The binder covers a mostly helical patch of its target, a stress-response A/B barrel domain-containing protein from Ktedonobacteria. Two helical stretches and the short loop between them present a mix of nonpolar, polar and charged side chains.

Target sequence: MVTHVVLVQPKAETTKEQIETVLKQAQALKDIIPGIQDAHGGKNLSQHTQGYQYGLVMHFDSMQHLQEYLPHPAHLIVAKEIVSLSDNLIEFNLAQ

Starting antibody Fv: VH: EVQLVQSGAEVKKPGSSVKVSCKASGGTFSLSAFSWVRQAPGQGLEWMGGIRPIFDAANYAQKFQGRVTITADESTSTAYMELSSLRSEDTAVYYCARFQSDEDGGLFVSWGQGTLVTVSS VL: NFMLTQPHSVSESPGKTVTISCTRSSGSIGSYYVYWYQQRPGSAPTTVIYRNDKRPSGVPDRFSGSIDSSSNSASLTISGLKTEDEADYYCQSGDELFLYMVFGGGTKLTVL

Predicted starting complex, target first:
Amino acid sequence: MVTHVVLVQPKAETTKEQIETVLKQAQALKDIIPGIQDAHGGKNLSQHTQGYQYGLVMHFDSMQHLQEYLPHPAHLIVAKEIVSLSDNLIEFNLAQ
Amino acid sequence: EVQLVQSGAEVKKPGSSVKVSCKASGGTFSLSAFSWVRQAPGQGLEWMGGIRPIFDAANYAQKFQGRVTITADESTSTAYMELSSLRSEDTAVYYCARFQSDEDGGLFVSWGQGTLVTVSS
Amino acid sequence: NFMLTQPHSVSESPGKTVTISCTRSSGSIGSYYVYWYQQRPGSAPTTVIYRNDKRPSGVPDRFSGSIDSSSNSASLTISGLKTEDEADYYCQSGDELFLYMVFGGGTKLTVL
């Protein structure tokens, strides 16, 4: 299993509605792209966010499924929207 | 049908630069990845770097870091590779390669026709 | 970083089967997909296998790809060899998203 985490630092002009909408679209990718066990996105509940106010956590069946996900057209379209709404992103991947 | 058409052959002097273009047709340009690969006479394939236009993010082989610049122009569906400070050992055929998703979830690769760059005094 | 090692040359008679190996030096061969390219003299490479074992449209089914984790290698197998299969063959692996491509050194196939 591979855990894929994306932390999002939204632009000042990005609305709550915009970021929540794109995170919903990202979560829906589990119904389109093979090998996603689950996907969760939302507001960072920590008091120590350093501007990373939102995040996405996805669990993949394998590293190979994560590798298939990243270049997938459905993911690229969602990823471009997240990037357009953000000042910065941090990606973290963990294998078990 | 996906096609990659590269710019024509060039003859360059040592110390100069060359910029090779790769015009893509078919599919969605920004959702592809483009790689630049060269082949010196009688030698194998050597990766130089690549770009994914949707993110405007390029990666370079360590050997070429500082001498190569890879860019993409979505408005013309064209990828570019520029190699500076040319030397005679840079004489090679330069290829672009396109990685694009097929209908079955695979990642298919198509190749341009190649561009001969000759560096001679 | 890793390297891919191929034999420099292989030869076999028409109608026979040849296997070209591609051995990864460090890390698992299964970490990234493997691609195989055919290059005839004076021509650009063409893809004969993508993502380990898939054939592009127009590539004969006598071309096959496989992965062997025990030897940490990939293989291209060509059955029913024809004289037109005489070419250089390259394996390639690496990150598909931002393309860190590693090529094997290439294998010259001679059909005698």

All structures and outcomes here are computed predictions, with no affinity measurements behind them. Numbering runs sequentially along each chain, without an antibody numbering scheme. Binder residues are marked heavy or light, and unmarked residues belong to the target. Each variant is made from, and compared with, the template, meaning the best design so far.

## Variant 1: light Y32E

Light Tyr32, in CDR-L1, lies against the target's Gln67. What happens when glutamate replaces the ring?

Result: Predicted affinity is far lower, and the starting design remains the template. The variant cannot be placed reliably on the target, so its contacts are unknown. Losing the ring, adding a charge, or both may be responsible.

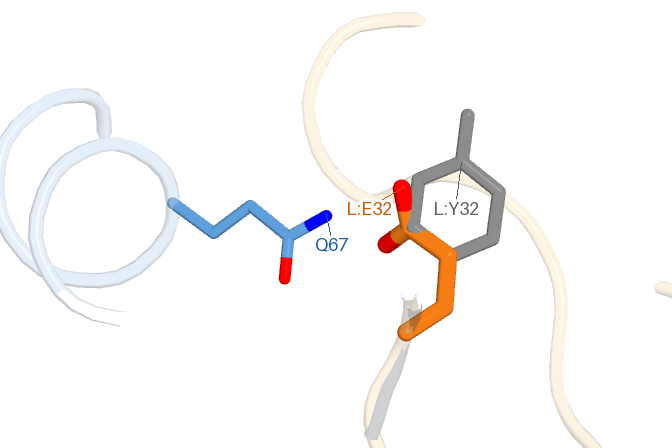
Light Y32E near Gln67, laid onto the template's pose, with the old side chain gray, the new one orange and target residues blue. Only one of the repeated predictions is pictured each time, with dashes for its possible hydrogen bonds; only those that persist from model to model count as bonds in the text.

## Variant 2: light L97F

Light Leu97, in CDR-L3, touches Leu70. How does the larger, aromatic phenylalanine fare?

Result: The substitution is predicted to be advantageous and enters the template. Light Phe97 keeps Leu70 and also reaches Leu76. Bridging these leucines probably buries more nonpolar surface.

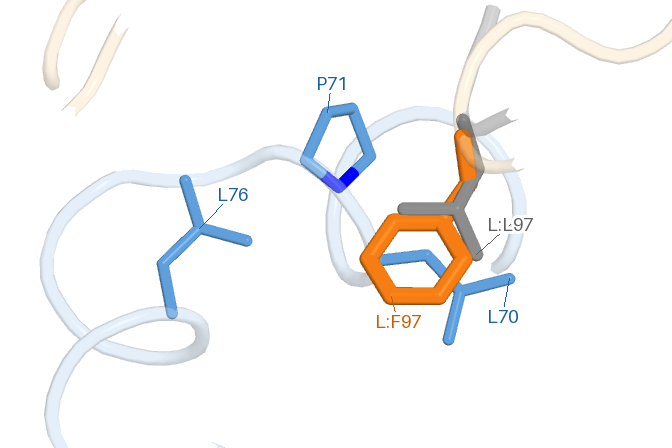
Light L97F with target Leu70, Pro71 and Leu76.

## Variant 3: heavy L31V + F55L

Heavy Leu31, in CDR-H1, meets Leu76, while heavy Phe55, in CDR-H2, covers Leu76, Ala79 and Lys80. What follows when both shrink but stay nonpolar?

Result: Predicted affinity is lower, so the pair is dropped. Heavy Val31 touches Pro73, heavy Leu55 retains Ala79 and Lys80, and heavy Ile54 gains Ile77. Both substituted positions lose Leu76, a plausible cause, though their effects cannot be separated.

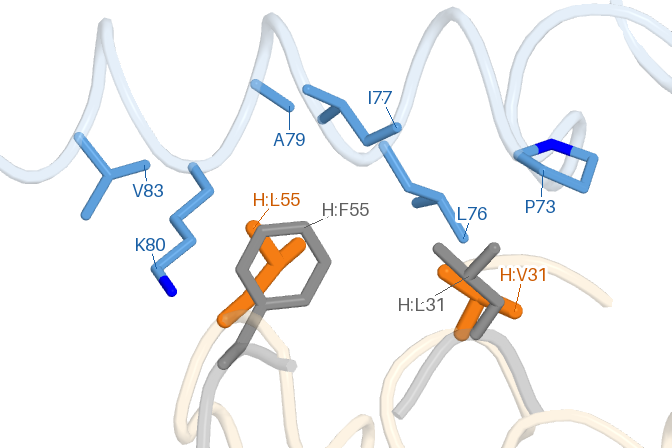
Heavy L31V + F55L with target Pro73, Leu76, Ile77, Ala79 and Lys80.

## Variant 4: heavy G105Q

Heavy Gly105, in CDR-H3, has no lasting contact with the target. What does a glutamine side chain do here?

Result: It is predicted to be damaging, and glycine stays. Glutamine finds no stable partner either, although heavy Leu107 now meets Pro71. The contacts do not explain the loss; the loop may need glycine's backbone freedom.

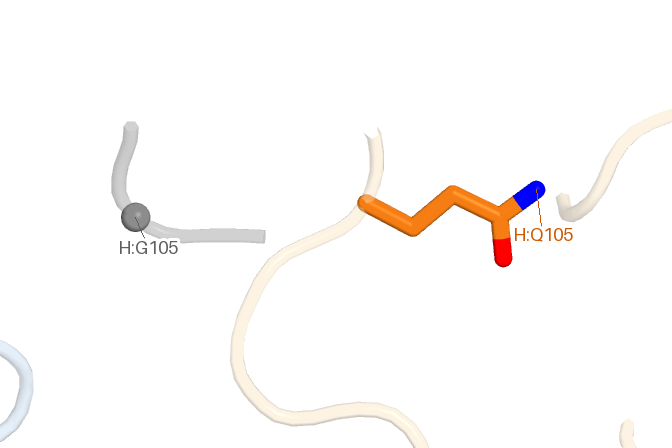
Heavy G105Q, with the template laid onto the new pose and no target residue near enough to draw.

## Variant 5: heavy L31Y

Heavy Leu31 rests against Leu76. How does the design respond to tyrosine in its place?

Result: Predicted affinity falls sharply, leaving the template as it is. Heavy Tyr31 contacts Ile77 instead of Leu76. Since valine also loses Leu76 in variant 3, leucine's size and shape seem suited to this spot.

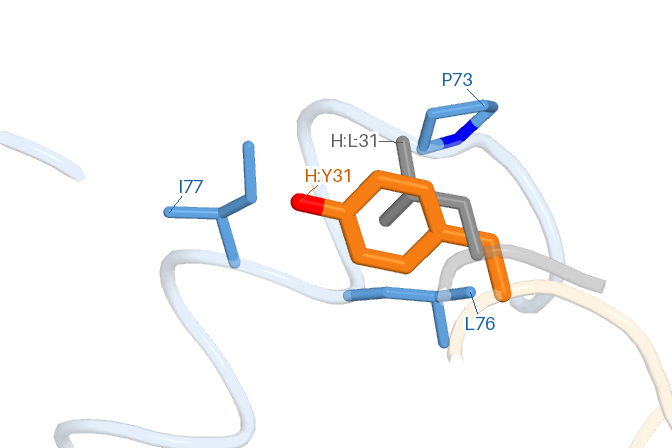
Heavy L31Y with target Pro73, Leu76 and Ile77.

## Variant 6: light S31L + Y33L

In CDR-L1, light Ser31 has a backbone hydrogen bond with Gln67. Light Tyr33 touches Gln64 and Glu68, hydrogen bonding to the latter. What if both become leucine?

Result: Predicted affinity is higher, and both substitutions join light L97F in the template. Light Leu31 keeps the backbone bond and adds Met63, while light Leu33 lies against Gln64 and Gln67. Elsewhere, light Lys54 forms a salt bridge with Glu68, and heavy Ile54 gains a backbone hydrogen bond with Lys80. Both the nonpolar contact and the new polar links may help, but neither substitution can be credited alone.

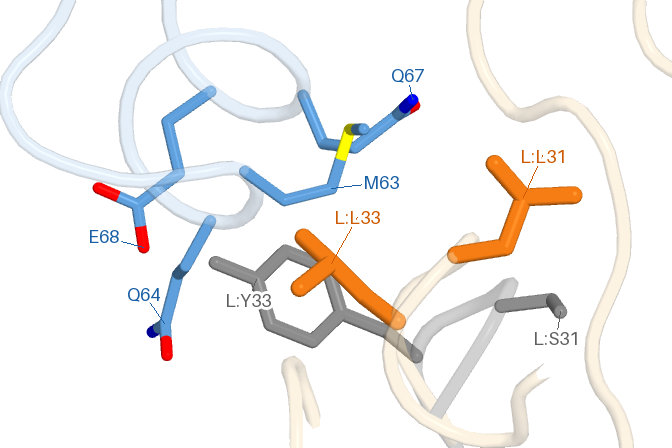
Light S31L + Y33L with target Met63, Gln64, Gln67 and Glu68.

## Variant 7: light Y32H

Light Tyr32 still leans on Gln67. What is the effect of histidine's smaller ring?

Result: Histidine is predicted to be tolerated, with no clear gain, so tyrosine stays. Light His32 only grazes Gln67, and heavy Ser101 loses Pro73. New contacts may compensate: light Glu96 meets Gln67 and Leu70, and heavy Glu103 makes a backbone hydrogen bond with His72.

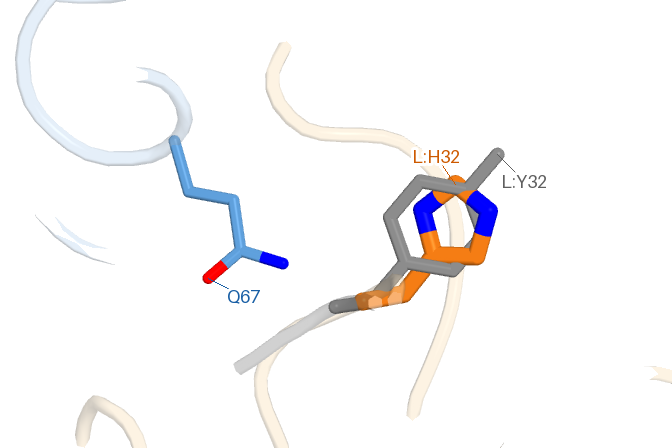
Light Y32H beside target Gln67.

## Variant 8: light Y32L

Leucine offers a branched, nonpolar alternative to the ring that light Tyr32 sets against Gln67. How does it compare?

Result: The substitution is predicted to be severely damaging and is discarded. Light Leu32 hardly reaches Gln67, and the backbone bond between heavy Ile54 and Lys80 disappears. Histidine is tolerated with similarly faint contact, whereas glutamate and leucine are not, which suggests that a flat aromatic ring matters here.

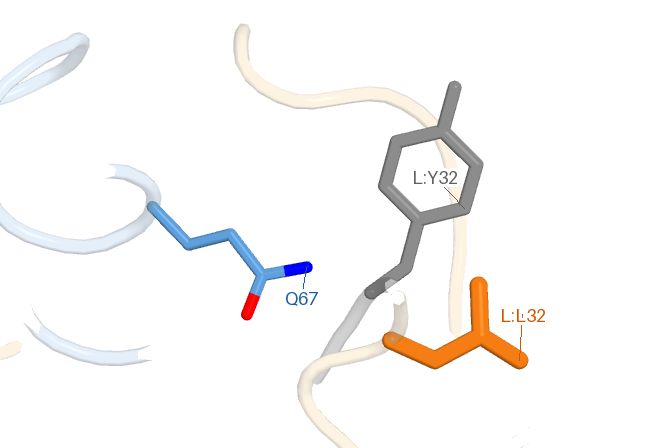
Light Y32L beside target Gln67.

## Variant 9: heavy I54T

Heavy Ile54, in CDR-H2, touches Leu76 and Lys80 and has a backbone hydrogen bond with the latter. What does the smaller, more polar threonine do?

Result: Predicted affinity is much lower, and isoleucine is retained. Heavy Thr54 still touches Lys80 but loses Leu76 and the hydrogen bond, while heavy Phe55 trades Lys80 for Val83. Isoleucine's nonpolar bulk probably seats this loop against the helix.

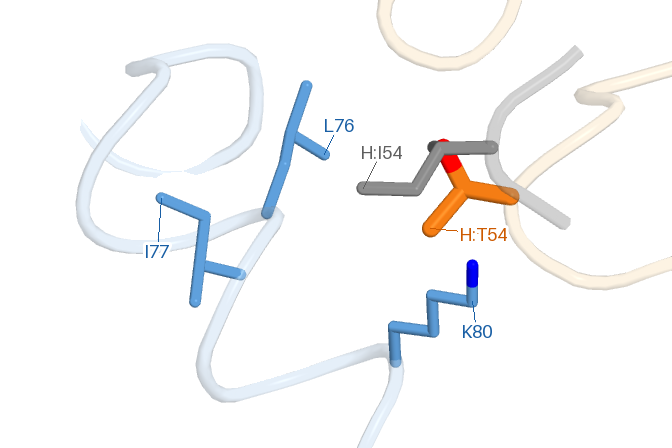
Heavy I54T with target Leu76, Ile77 and Lys80.

## Variant 10: heavy F55H + light F97V

Heavy Phe55 contacts Leu76, Ala79 and Lys80, and light Phe97 spans Leu70 and Leu76. What happens with histidine at the first position and valine at the second?

Result: The pair is predicted to be highly damaging and is not kept. No dependable bound arrangement emerges. Removing two phenyl rings from around Leu76 may weaken the nonpolar center of the interface, but each substitution's share is unknown.

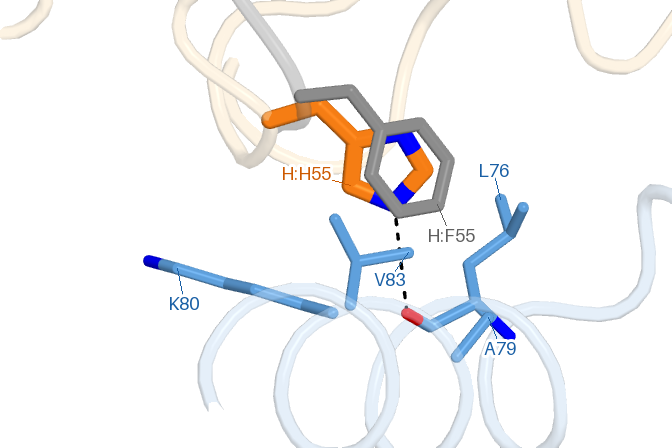
Heavy F55H with target Leu76, Ala79, Lys80 and Val83.

## Variant 11: light F97S

Light Phe97 bridges Leu70 and Leu76. How does small, polar serine perform as the only substitution?

Result: Predicted affinity drops steeply, so phenylalanine remains. Serine holds no persistent target contact. Light Tyr32 loses Gln67 and light Lys54 loses its salt bridge, while heavy Phe55 gains Val83. Serine is probably too short and polar to cover the leucines.

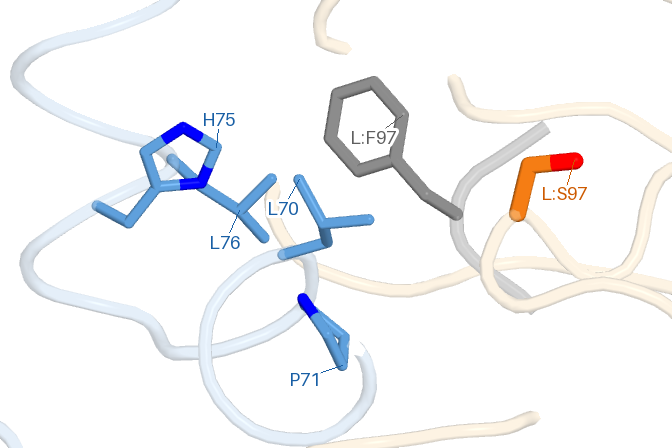
Light F97S with target Leu70, Pro71, His75 and Leu76.

## Variant 12: light F97K

Lysine has a long hydrocarbon stem and a charged tip. What if it replaces light Phe97 against Leu70 and Leu76?

Result: This variant has far lower predicted affinity and is set aside. Light Lys97 settles on no target residue, and the binder shifts, losing the backbone bond to Lys80 and the salt bridge to Glu68. Length alone seems insufficient, probably because burying a charge between leucines is costly.

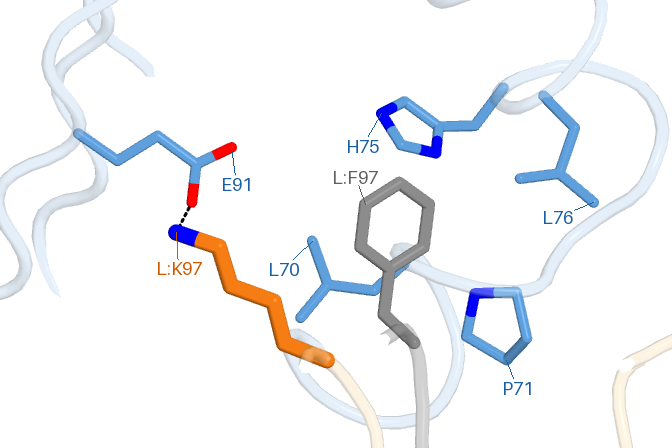
Light F97K with target Leu70, Pro71, His75, Leu76 and Glu91.

## Variant 13: light L33R

Light Leu33 touches Gln64 and Gln67, near the acidic Glu68. What comes of placing arginine here?

Result: Arginine is predicted to be strongly damaging, and the template keeps leucine. Light Arg33 leaves both glutamines and forms a salt bridge with Glu68, while light Lys54 loses its own. Heavy Leu107 gains Pro71. One salt bridge apparently just replaces another, at the price of leucine's contacts.

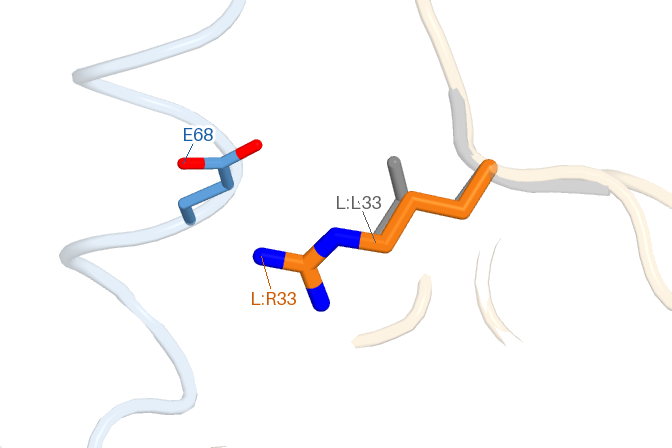
Light L33R beside target Glu68, with the template laid onto the new pose.

## Variant 14: light L31M

Light Leu31 meets Met63 and has a backbone hydrogen bond with Gln67. How does the more flexible methionine compare?

Result: Predicted affinity is essentially unchanged, and leucine stays. Light Met31 preserves both interactions, suggesting that either medium-sized nonpolar side chain can cover Met63.

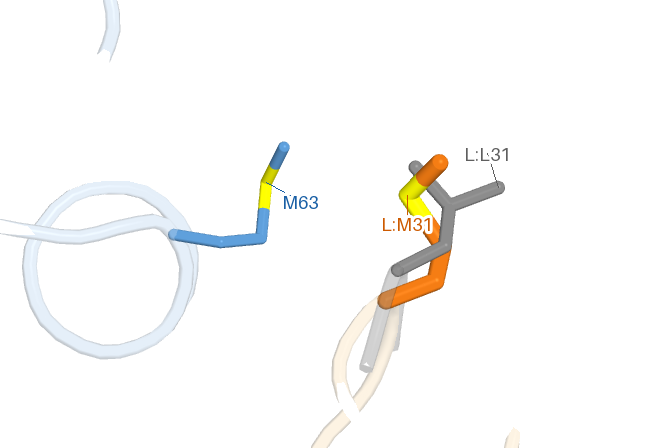
Light L31M beside target Met63.

## Variant 15: light L31K

What happens when light Leu31, with its Met63 contact and backbone bond to Gln67, becomes lysine?

Result: A large loss of affinity is predicted, and lysine is not adopted. Light Lys31 only brushes Met63 and Gln67. Heavy Ile54 loses its backbone bond to Lys80, light Arg51 takes over the Glu68 salt bridge from light Lys54, and heavy Leu107 gains Pro71. Because the similarly shaped methionine is tolerated, charge is the likely problem.

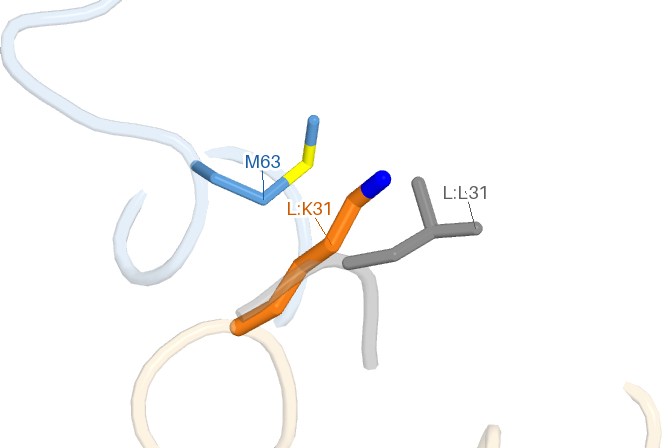
Light L31K beside target Met63.

## The best design and the target's preferences

The best design is variant 6, carrying light S31L + Y33L + L97F. Its predicted affinity is far higher than that of the starting design, and its interface is modelled with moderate confidence.

Final sequence: VH: EVQLVQSGAEVKKPGSSVKVSCKASGGTFSLSAFSWVRQAPGQGLEWMGGIRPIFDAANYAQKFQGRVTITADESTSTAYMELSSLRSEDTAVYYCARFQSDEDGGLFVSWGQGTLVTVSS VL: NFMLTQPHSVSESPGKTVTISCTRSSGSIGLYLVYWYQQRPGSAPTTVIYRNDKRPSGVPDRFSGSIDSSSNSASLTISGLKTEDEADYYCQSGDEFFLYMVFGGGTKLTVL

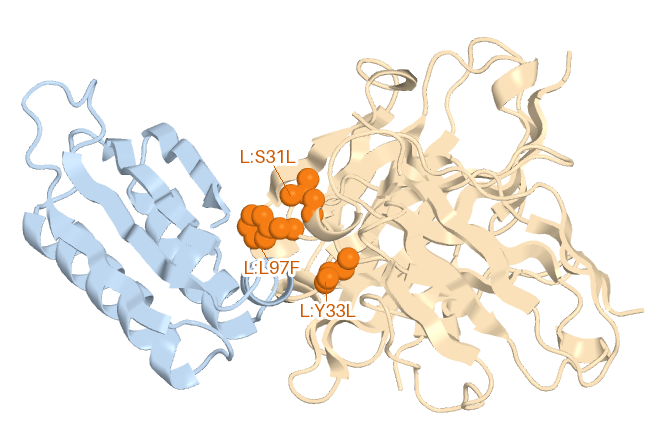
The whole final complex, with the target pale blue, the binder pale orange and side chains that differ from the start as orange spheres.

The predictions favor a nonpolar cluster around the target's Leu76: leucine at heavy 31, isoleucine at heavy 54, and phenylalanine at heavy 55 and light 97, the last also covering Leu70. The case for heavy Phe55 is less direct, since it changes only alongside other substitutions.

Along the helix from Met63 to Glu68, they favor leucine or methionine at light 31, tyrosine or histidine at light 32, and leucine at light 33. A salt bridge from light Lys54 to Glu68 and a backbone hydrogen bond between heavy Ile54 and Lys80 accompany this arrangement.

The predictions argue against small or polar replacements around Leu76, tyrosine at heavy 31, glutamine in place of heavy Gly105, and charged side chains like those tried at light 31, 32, 33 and 97, even where a salt bridge can form.